Engineer: One aspartate on a helix of the target, a bacterial N-acetyltransferase family protein, meets a lysine, a tyrosine and a glutamine from our nanobody.

The target sequence: MTEPIRIRQVVAADLPEIQSIYAHYVRRSTATFELTPPDVEALRERMRDVLSFSGAYLVAEQEGDVLGYAYGGRYRGREAYLHTVENSVYLRPEATGRGVGKMLLLDLVDRCRESGFAEMVAVIGGGDENRASIRLHESLGFRHAGKLERVGFKFGRWLDTCLMQISLQELGGRSRPGSVLALHR

The starting nanobody: QVQLQESGGGLVQAGGSLRLSCAASGSLDSFLKVGWYRQAPGKEREQVAGIFDDGGTRYADSVKGRFTISRDNDTVYLQMNSLKPEDTAVYYCAAVFPSGGPGRGLLDYWGQGTQVTVSS

Folding the sequences together gives this model.
């Protein structure tokens, strides 16, 4: 019987598999505008920055294999953006279509809500052509927040980004038990 | 609207076991995730376990190997083994649902909580 997919916090030992996944998208996809795959040491530094910011860097695992990862990074560098988190979700290509992205993103949303972030943004590279990512975010209640046209250039062509967003704290709403709304710092 | 009711909490000696139940007043058929959370006095709330609609799970490192989440119809269970005094907390269940379509956010419903006290 196949073991269930498990969502867990990242460990440093995951970095080679994470690098392999990300390098695929760098080389083959418009989902990232990075043009050259970073090595494991560069990703280690990025992982440290993410953990110091949100603490949320998640891995989907099945039978010891990493199927995908997700994390909450800074949306932008200026201090006024400190309470906004940007999600990133990447799946091993053979793991797509199995609900893995939904589990990762839902758990990331929950983690960032509990950490006190106000808003989560998705910046979806490739614009409308990254339909799987758009549908994933729509299925979890993200709203469309705009489209930036021709802001990237990759594979010899101009690329759009789609912006999507979800508010993480209830507005006018119900008190969560034991909840203290404290803005993330 | 769904109401959740936790049961199964209580006082237990270290090394013992408890089984928490989270019973939903309505159907969980459209849920996305049910999670168990705990909060000890003076500490931040943490998710200790979660189960997704397609059967995937997640556990906090602090309970991995000791706690097991499972679902049977409209009841979600948390089996807690090898309990430690550090597991003393109020335990809440929460269920997350779609809010009716794209752009409409998520709905979550929380139980009232059940106290677990682990004595040394």
């Amino acid at each position: 019987m196949t073991e269930p997919i498990r969502i867990r916090q990242v460990v440093a030992a995951d970095l080679p598999e994470i690098q392999s996944i990300y390098a695929h998208y760098v080389r083959r996809s418009t989902a990232t505008f990075e043009l050259t795959p970073p090595d494991v040491e560069a990703l280690r530094e990025r992982m440290r920055d993410v953990l110091s910011f949100s603490g949320a860097y998640l891995v989907a695992e099945q039978e010891g294999d990493v199927l995908g990862y997700a994390y909450g990074g800074r949306y932008r560098g200026r201090e006024a953006y400190l309470h906004t988190v940007e999600n990133s979700v990447y799946l091993r290509p053979e793991a797509t279509g199995r609900g893995v992205g939904k589990m990762l993103l839902l758990d990331l949303v929950d983690r960032c809500r509990e950490s006190g972030f106000a808003e989560m943004v998705a910046v979806i590279g490739g614009g409308d052509e990254n339909r799987a990512s758009i549908r994933l975010h729509e299925s979890l209640g993200f709203r469309h927040a705009g489209k930036l046209e021709r802001v990237g250039f990759k594979f010899g062509r101009w690329l759009d980004t789609c912006l999507m967003q979800i508010s993480l704290q209830e507005l006018g709403g119900r008190s969560r038990p034991g909840s203290v709304l404290a803005l993330h710092r | 609207q769904v109401q959740l009711q936790e049961s199964g909490g209580g006082l237990v000696q270290a090394g013992g076991s408890l089984r928490l139940s989270c019973a939903a007043s309505g159907s969980l058929d459209s849920f996305l995730k049910v999670g168990w959370y705990r909060q000890a006095p003076g500490k931040e709330r943490e998710q200790v376990a979660g189960i997704f609609d397609d059967g995937g799970t997640r556990y906090a490192d602090s309970v991995k190997g000791r706690f097991t989440i499972s679902r049977d119809n409209d009841t979600v269970y948390l089996q807690m083994n090898s309990l430690k005094p550090e597991d003393t907390a109020v335990y809440y269940c929460a269920a997350v649902f779609p809010s009716g379509g794209p752009g409409r956010g998520l709905l979550d419903y929380w139980g009232q909580g059940t106290q677990v006290t682990v004595s040394s």

Analyst: That is target Asp110. Nearby, binder Phe52 rests against target Ile7, Met103, Leu106 and Asp107. Numbering is sequential, not an antibody scheme. Every structure and binding outcome here is computed, not measured.

Engineer: What does p.Lys33Arg/p.Arg58Ile/p.Gly103Arg/p.Leu106Phe do to the binder?

Analyst: Predicted binding is much weaker. The pose shifts, and binder positions 33 and 58 both lose salt bridges to target Asp107. In CDR3, Phe106 leaves target Leu140 for Val109 and Arg113. Disrupting the charge pairs may outweigh the new contacts.

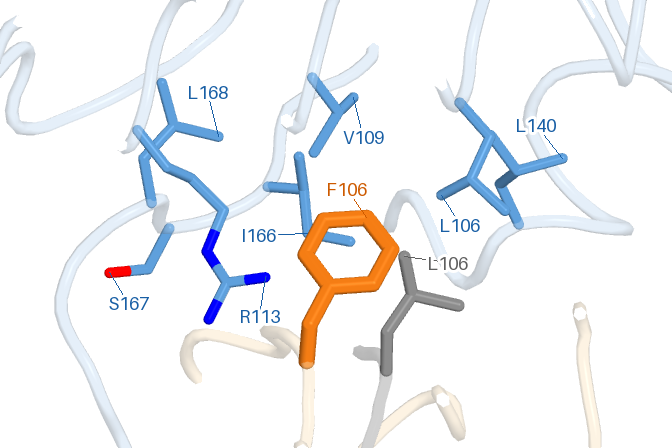
Binder p.Leu106Phe near target Val109, Arg113 and Leu140, with the old side chain gray, the new orange and the target blue. Dashes in these pictures mark polar contacts in a single prediction; only those that persist from model to model count as bonds in the text.

Engineer: And p.Leu32Ile/p.Phe52Ile?

Analyst: It ranks far lower, with no reliable pose. Binder Leu32 only grazed the target, so I suspect CDR2 position 52, where isoleucine may not cover the ring's largely hydrophobic patch.

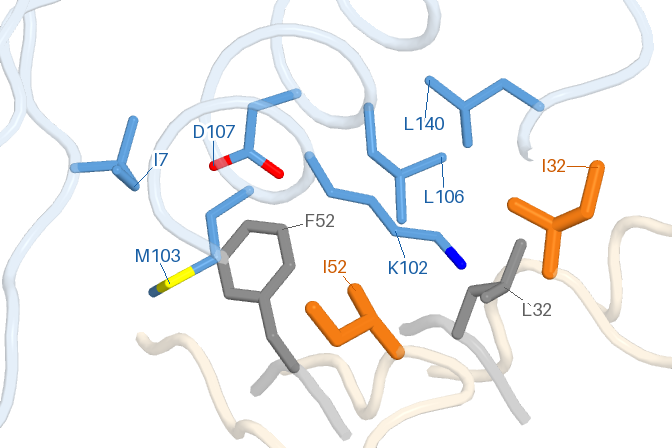
Binder p.Phe52Ile/p.Leu32Ile with target Ile7, Met103, Leu106 and Leu140.

Engineer: What about p.Asp54Asn/p.Gly101Glu?

Analyst: This ranks higher and becomes the best design so far. In CDR2, Asp54 leaned on target Met103, whereas neutral Asn54 just brushes it. CDR3 position 101 has no lasting contact either way, so the contacts don't explain the gain.

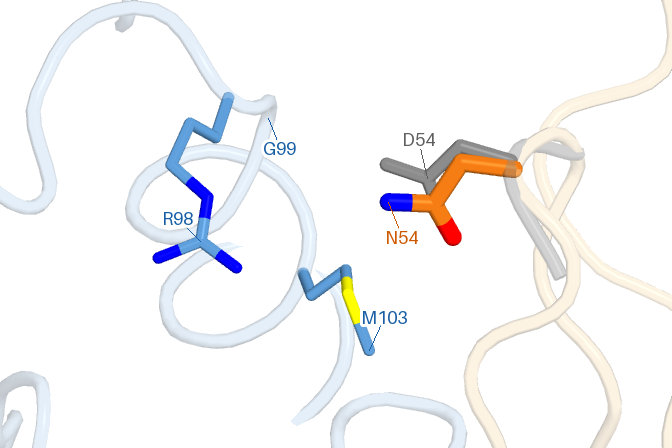
Binder p.Asp54Asn beside target Arg98, Gly99 and Met103.

Engineer: On that background, p.Gly55Leu/p.Gly103Gln/p.Gly105Arg/p.Leu107Phe?

Analyst: The calculation strongly disfavors it and finds no dependable pose. Binder Gly105 had a backbone hydrogen bond with target Gly141. Replacing several glycines could restrict the loops' shapes, but no single substitution can be blamed.

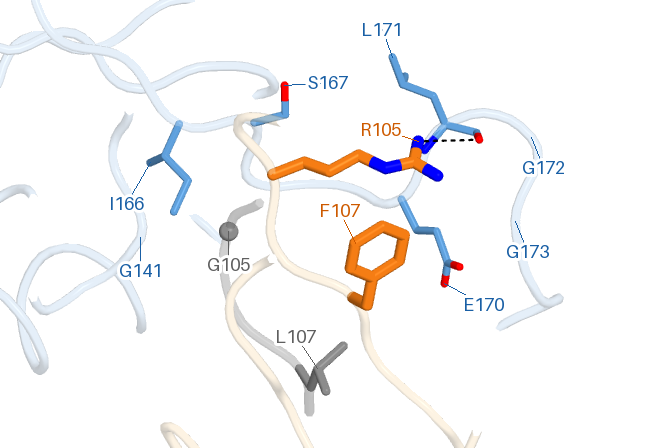
Binder p.Gly105Arg/p.Leu107Phe near target Gly141, Leu171 and Gly172.

Engineer: How does p.Arg58Ser/p.Val96Ile/p.Gly100Arg/p.Asp108Tyr fare?

Analyst: Predicted binding is stronger, making this the best design so far. In CDR2, Ser58 hydrogen-bonds to target Asp107, replacing arginine's salt bridge without putting positive charge beside target Arg111. In CDR3, Tyr108 gives up salt bridges to target Arg113 and Arg176, but lies against Arg113 and hydrogen-bonds to Asp110. Binder Ile96 and Arg100 make little or no contact. Serine and tyrosine plausibly help, though neither is isolated.

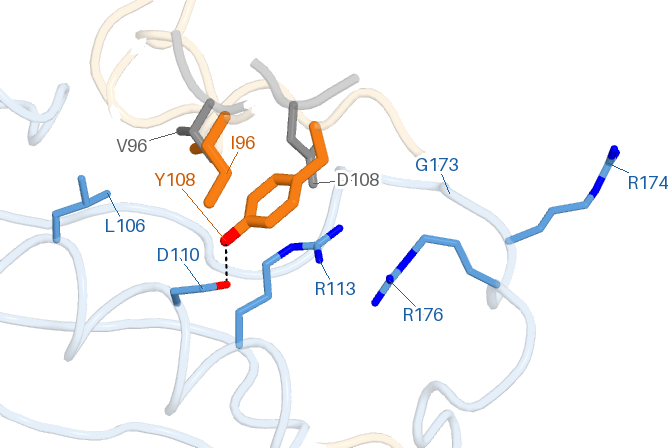
Binder p.Asp108Tyr/p.Val96Ile with target Leu106, Asp110, Arg113 and Arg176.

Engineer: From there, p.Ser58Lys/p.Gly103Asp?

Analyst: That ranks far lower. Binder Lys58 restores the salt bridge to target Asp107, but also the like-charge pairing with Arg111, and binder Tyr59 loses its backbone bond to target Ile7. Binder Asp103 touches target Arg143, giving up glycine's backbone bonds to Gly141 and Ser167. Either change could be costly.

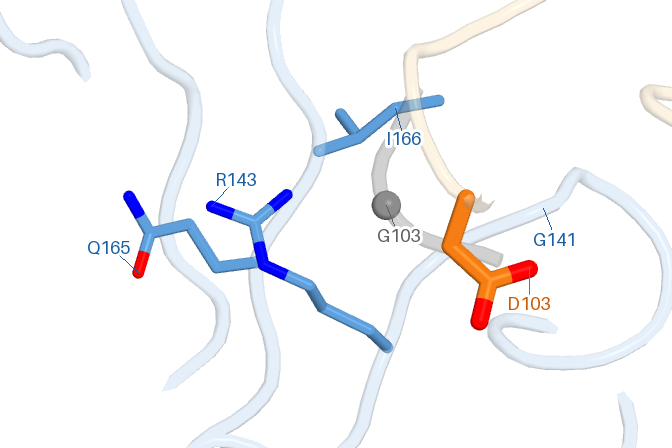
Binder p.Gly103Asp near target Gly141 and Arg143.

Engineer: What happens with p.Leu106Met/p.Tyr108His?

Analyst: Predicted binding is weaker. Binder Met106 extends its contacts from target Val109 to Leu106 and Leu140. Binder His108 keeps target Arg113 but loses Asp110, perhaps because it is shorter than tyrosine.

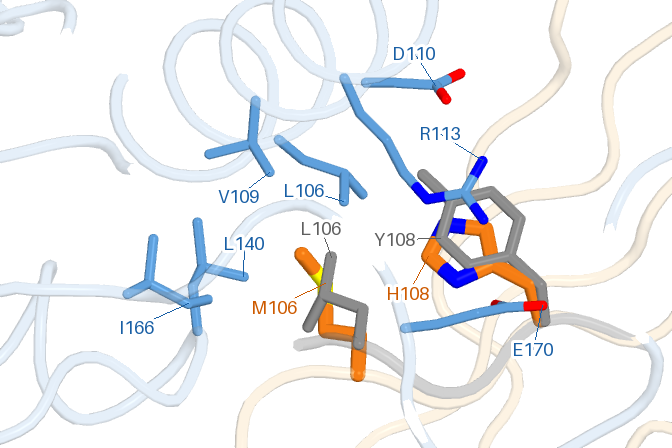
Binder p.Leu106Met/p.Tyr108His with target Val109, Asp110, Arg113 and Leu140.

Engineer: And p.Pro102Ala/p.Gly103Asp?

Analyst: The ranking is about level, so the best design so far stays. Binder Asp103 takes over proline's contact with target Arg143, and binder Gly105 picks up the backbone bond to target Gly141. Since Asp103 is tolerated here, Lys58 looks the likelier cause of the earlier drop.

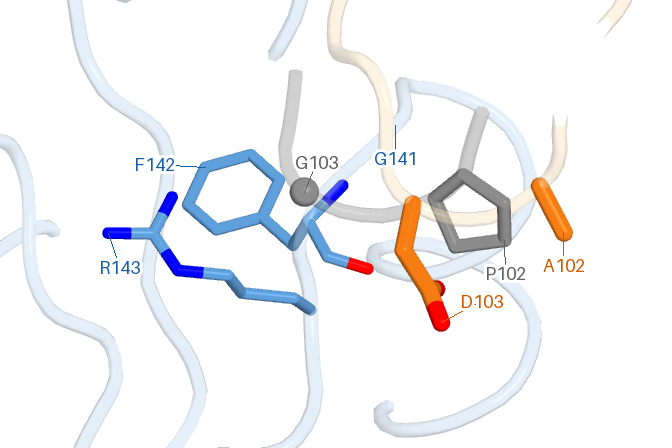
Binder p.Pro102Ala/p.Gly103Asp near target Gly141 and Arg143, with the old binder laid onto the new pose.

Engineer: What about p.Phe52Tyr/p.Gly55Ala/p.Leu106His/p.Tyr108Phe?

Analyst: It is disfavored by the calculation. Binder Tyr52 keeps the hydrophobic patch but loses target Asp107. Binder Phe108, lacking the hydroxyl, loses target Asp110. Binder His106 adds hydrogen bonds to target Arg113 and the Leu140 backbone, which apparently don't compensate.

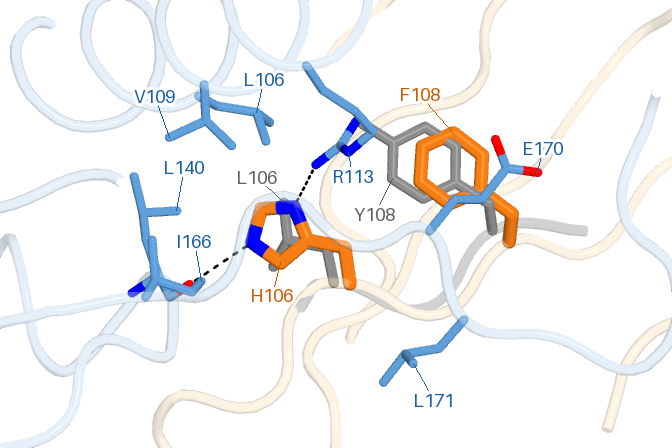
Binder p.Leu106His/p.Tyr108Phe with target Val109, Arg113, Leu140 and Leu171.

Engineer: How about p.Asn54Gly/p.Gly56Ala/p.Gly103Asn/p.Leu106Lys?

Analyst: It ranks far lower, and no convincing pose emerges. Binder Leu106 sat against target Val109, a nonpolar spot that may suit lysine poorly. Without a pose, the cause stays open.

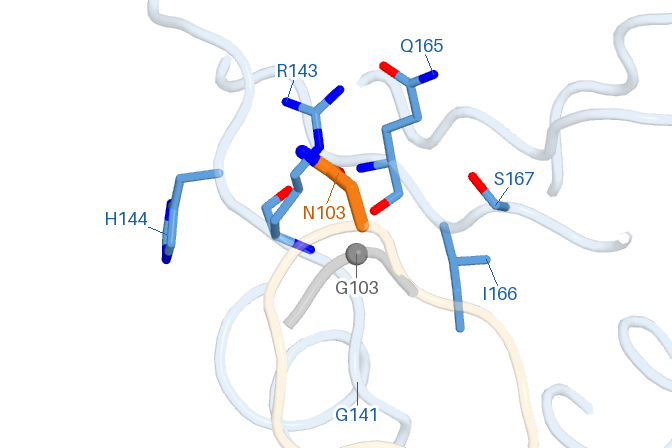
Binder p.Gly103Asn near target Gly141, Arg143 and Ser167, with the variant laid onto the earlier design's pose.

Engineer: And p.Phe52Ile/p.Leu106Phe?

Analyst: Predicted binding is much weaker. Binder Ile52 retains only target Met103, and binder Thr57 loses its backbone bonds to target Ile5 and Ile7. Binder Phe106 adds target Leu140 and Ile166 to its contacts. I infer that the ring at 52 helps seat CDR2, although both substitutions have appeared in losing designs.

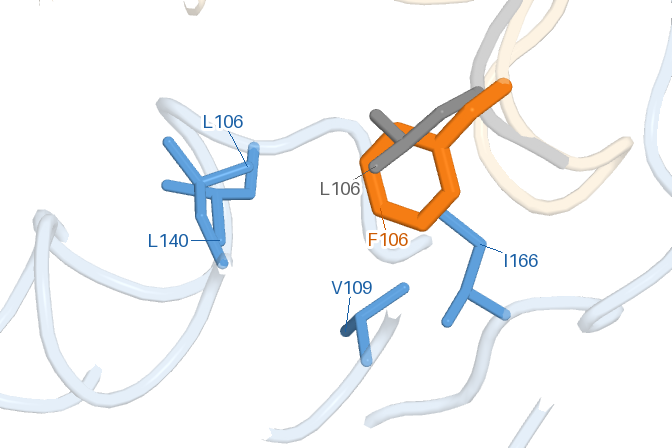
Binder p.Leu106Phe among target Leu106, Val109, Leu140 and Ile166.

Engineer: What does p.Ser30Gly/p.Ser99Ala/p.Gly103Arg/p.Leu107Ile give?

Analyst: Essentially no change in rank, and it isn't carried forward. Binder positions 30, 99 and 107 have no lasting contacts before or after. Binder Arg103 loses glycine's backbone bonds and merely skims target Leu171, suggesting those bonds are dispensable.

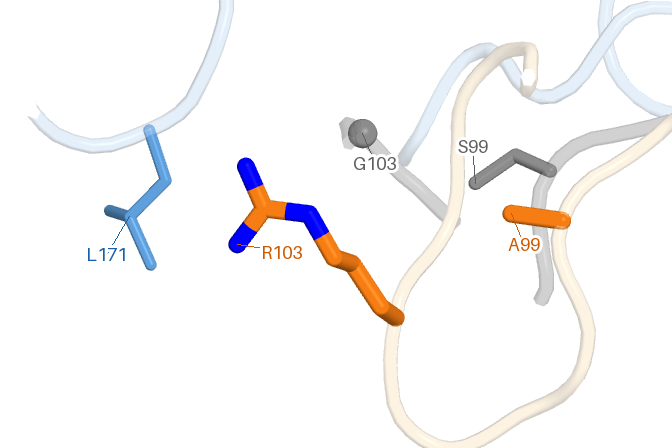
Binder p.Gly103Arg/p.Ser99Ala with target Leu171, the old binder laid onto the new pose.

Engineer: And p.Lys33Phe/p.Thr57Ser/p.Tyr59Phe/p.Tyr108Ser?

Analyst: It ranks about the same, so the best design so far stands. In CDR1, Phe33 keeps target Leu106 but loses the salt bridges to Asp107 and Asp110. Binder Ser108 hydrogen-bonds to target Arg113 instead of Asp110. Binder Ser57 preserves its backbone pairing, while Phe59 loses its own. Framework Gln47 gains hydrogen bonds to both aspartates, which may compensate.

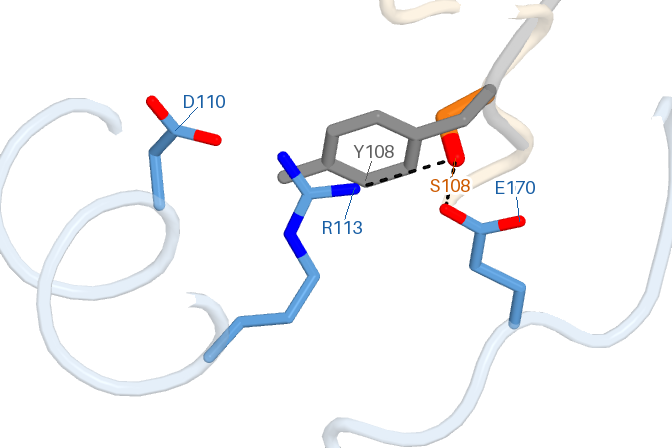
Binder p.Tyr108Ser near target Asp110 and Arg113.

Engineer: What about p.Leu106Glu/p.Tyr108Arg?

Analyst: The calculation disfavors it heavily. Binder Glu106 trades packing against target Val109 for a salt bridge with Arg113. Binder Arg108 pairs with target Asp110 and Glu114 but sits beside the positive Arg113. The new bridges may not repay the lost packing, the repulsion and the cost of shedding water.

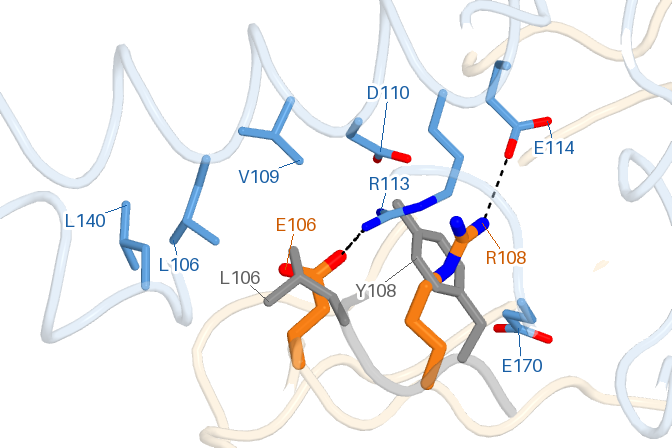
Binder p.Leu106Glu/p.Tyr108Arg with target Val109, Asp110, Arg113 and Glu114.

Engineer: And p.Ser58Tyr/p.Pro102Tyr/p.Leu106Ser/p.Tyr108His?

Analyst: Predicted binding is far weaker. Binder Ser106 has no lasting contact, and His108 again misses target Asp110. Binder Tyr102 still meets target Arg143. Binder Tyr58 reaches target Ile7, Arg8 and Arg111 but loses the bond to Asp107. Binder Tyr59 also loses its backbone pairing, possibly from the bulk next door.

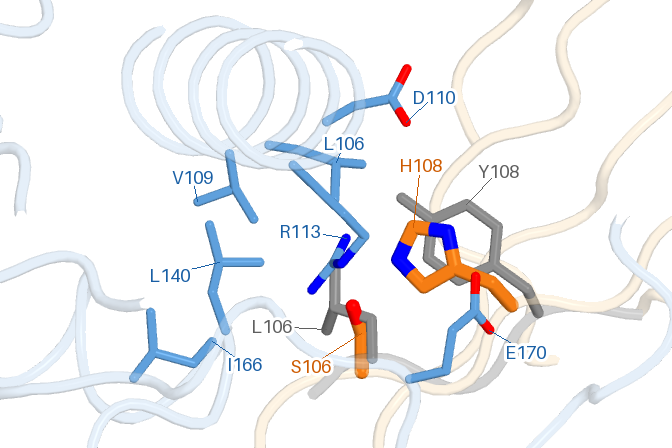
Binder p.Leu106Ser/p.Tyr108His near target Val109, Asp110 and Arg113.

Engineer: Which design is best overall?

Analyst: The one with p.Asp54Asn/p.Arg58Ser/p.Val96Ile/p.Gly100Arg/p.Gly101Glu/p.Asp108Tyr. It ranks far above the start, with a confidently predicted interface.

Its sequence: QVQLQESGGGLVQAGGSLRLSCAASGSLDSFLKVGWYRQAPGKEREQVAGIFDNGGTSYADSVKGRFTISRDNDTVYLQMNSLKPEDTAVYYCAAIFPSREPGRGLLYYWGQGTQVTVSS

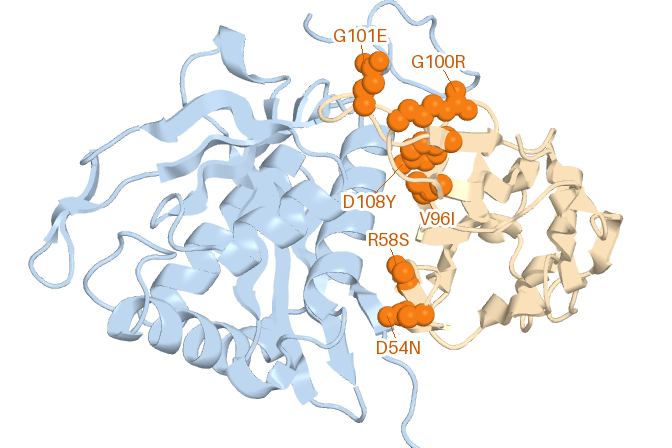
The whole final complex, with the target pale blue, the binder pale orange and side chains that differ from the start as orange spheres.

Engineer: So what does this target want from a binder?

Analyst: The predictions favor phenylalanine at binder 52 over target Ile7, Met103 and Leu106, with binder 57 and 59 pairing backbones along the target's Ile5–Ile7 stretch. At binder 58 they favor small, polar serine facing target Asp107. At binder 106 they favor leucine against target Val109; every replacement ranked lower, though always alongside other substitutions.

Target Asp107 and Asp110 appear to need hydrogen-bond donors. Binder Lys33, Tyr37, Ser58 and Tyr108 supply them, and Gln47 may stand in for some. Binder position 103 can tolerate charged side chains.

The predictions argue against isoleucine at binder 52, bulk or positive charge at 58, and polar or charged residues at 106. They also discourage judging a substitution by its new salt bridges alone, since the target's aspartates sit close to its own Arg111 and Arg113.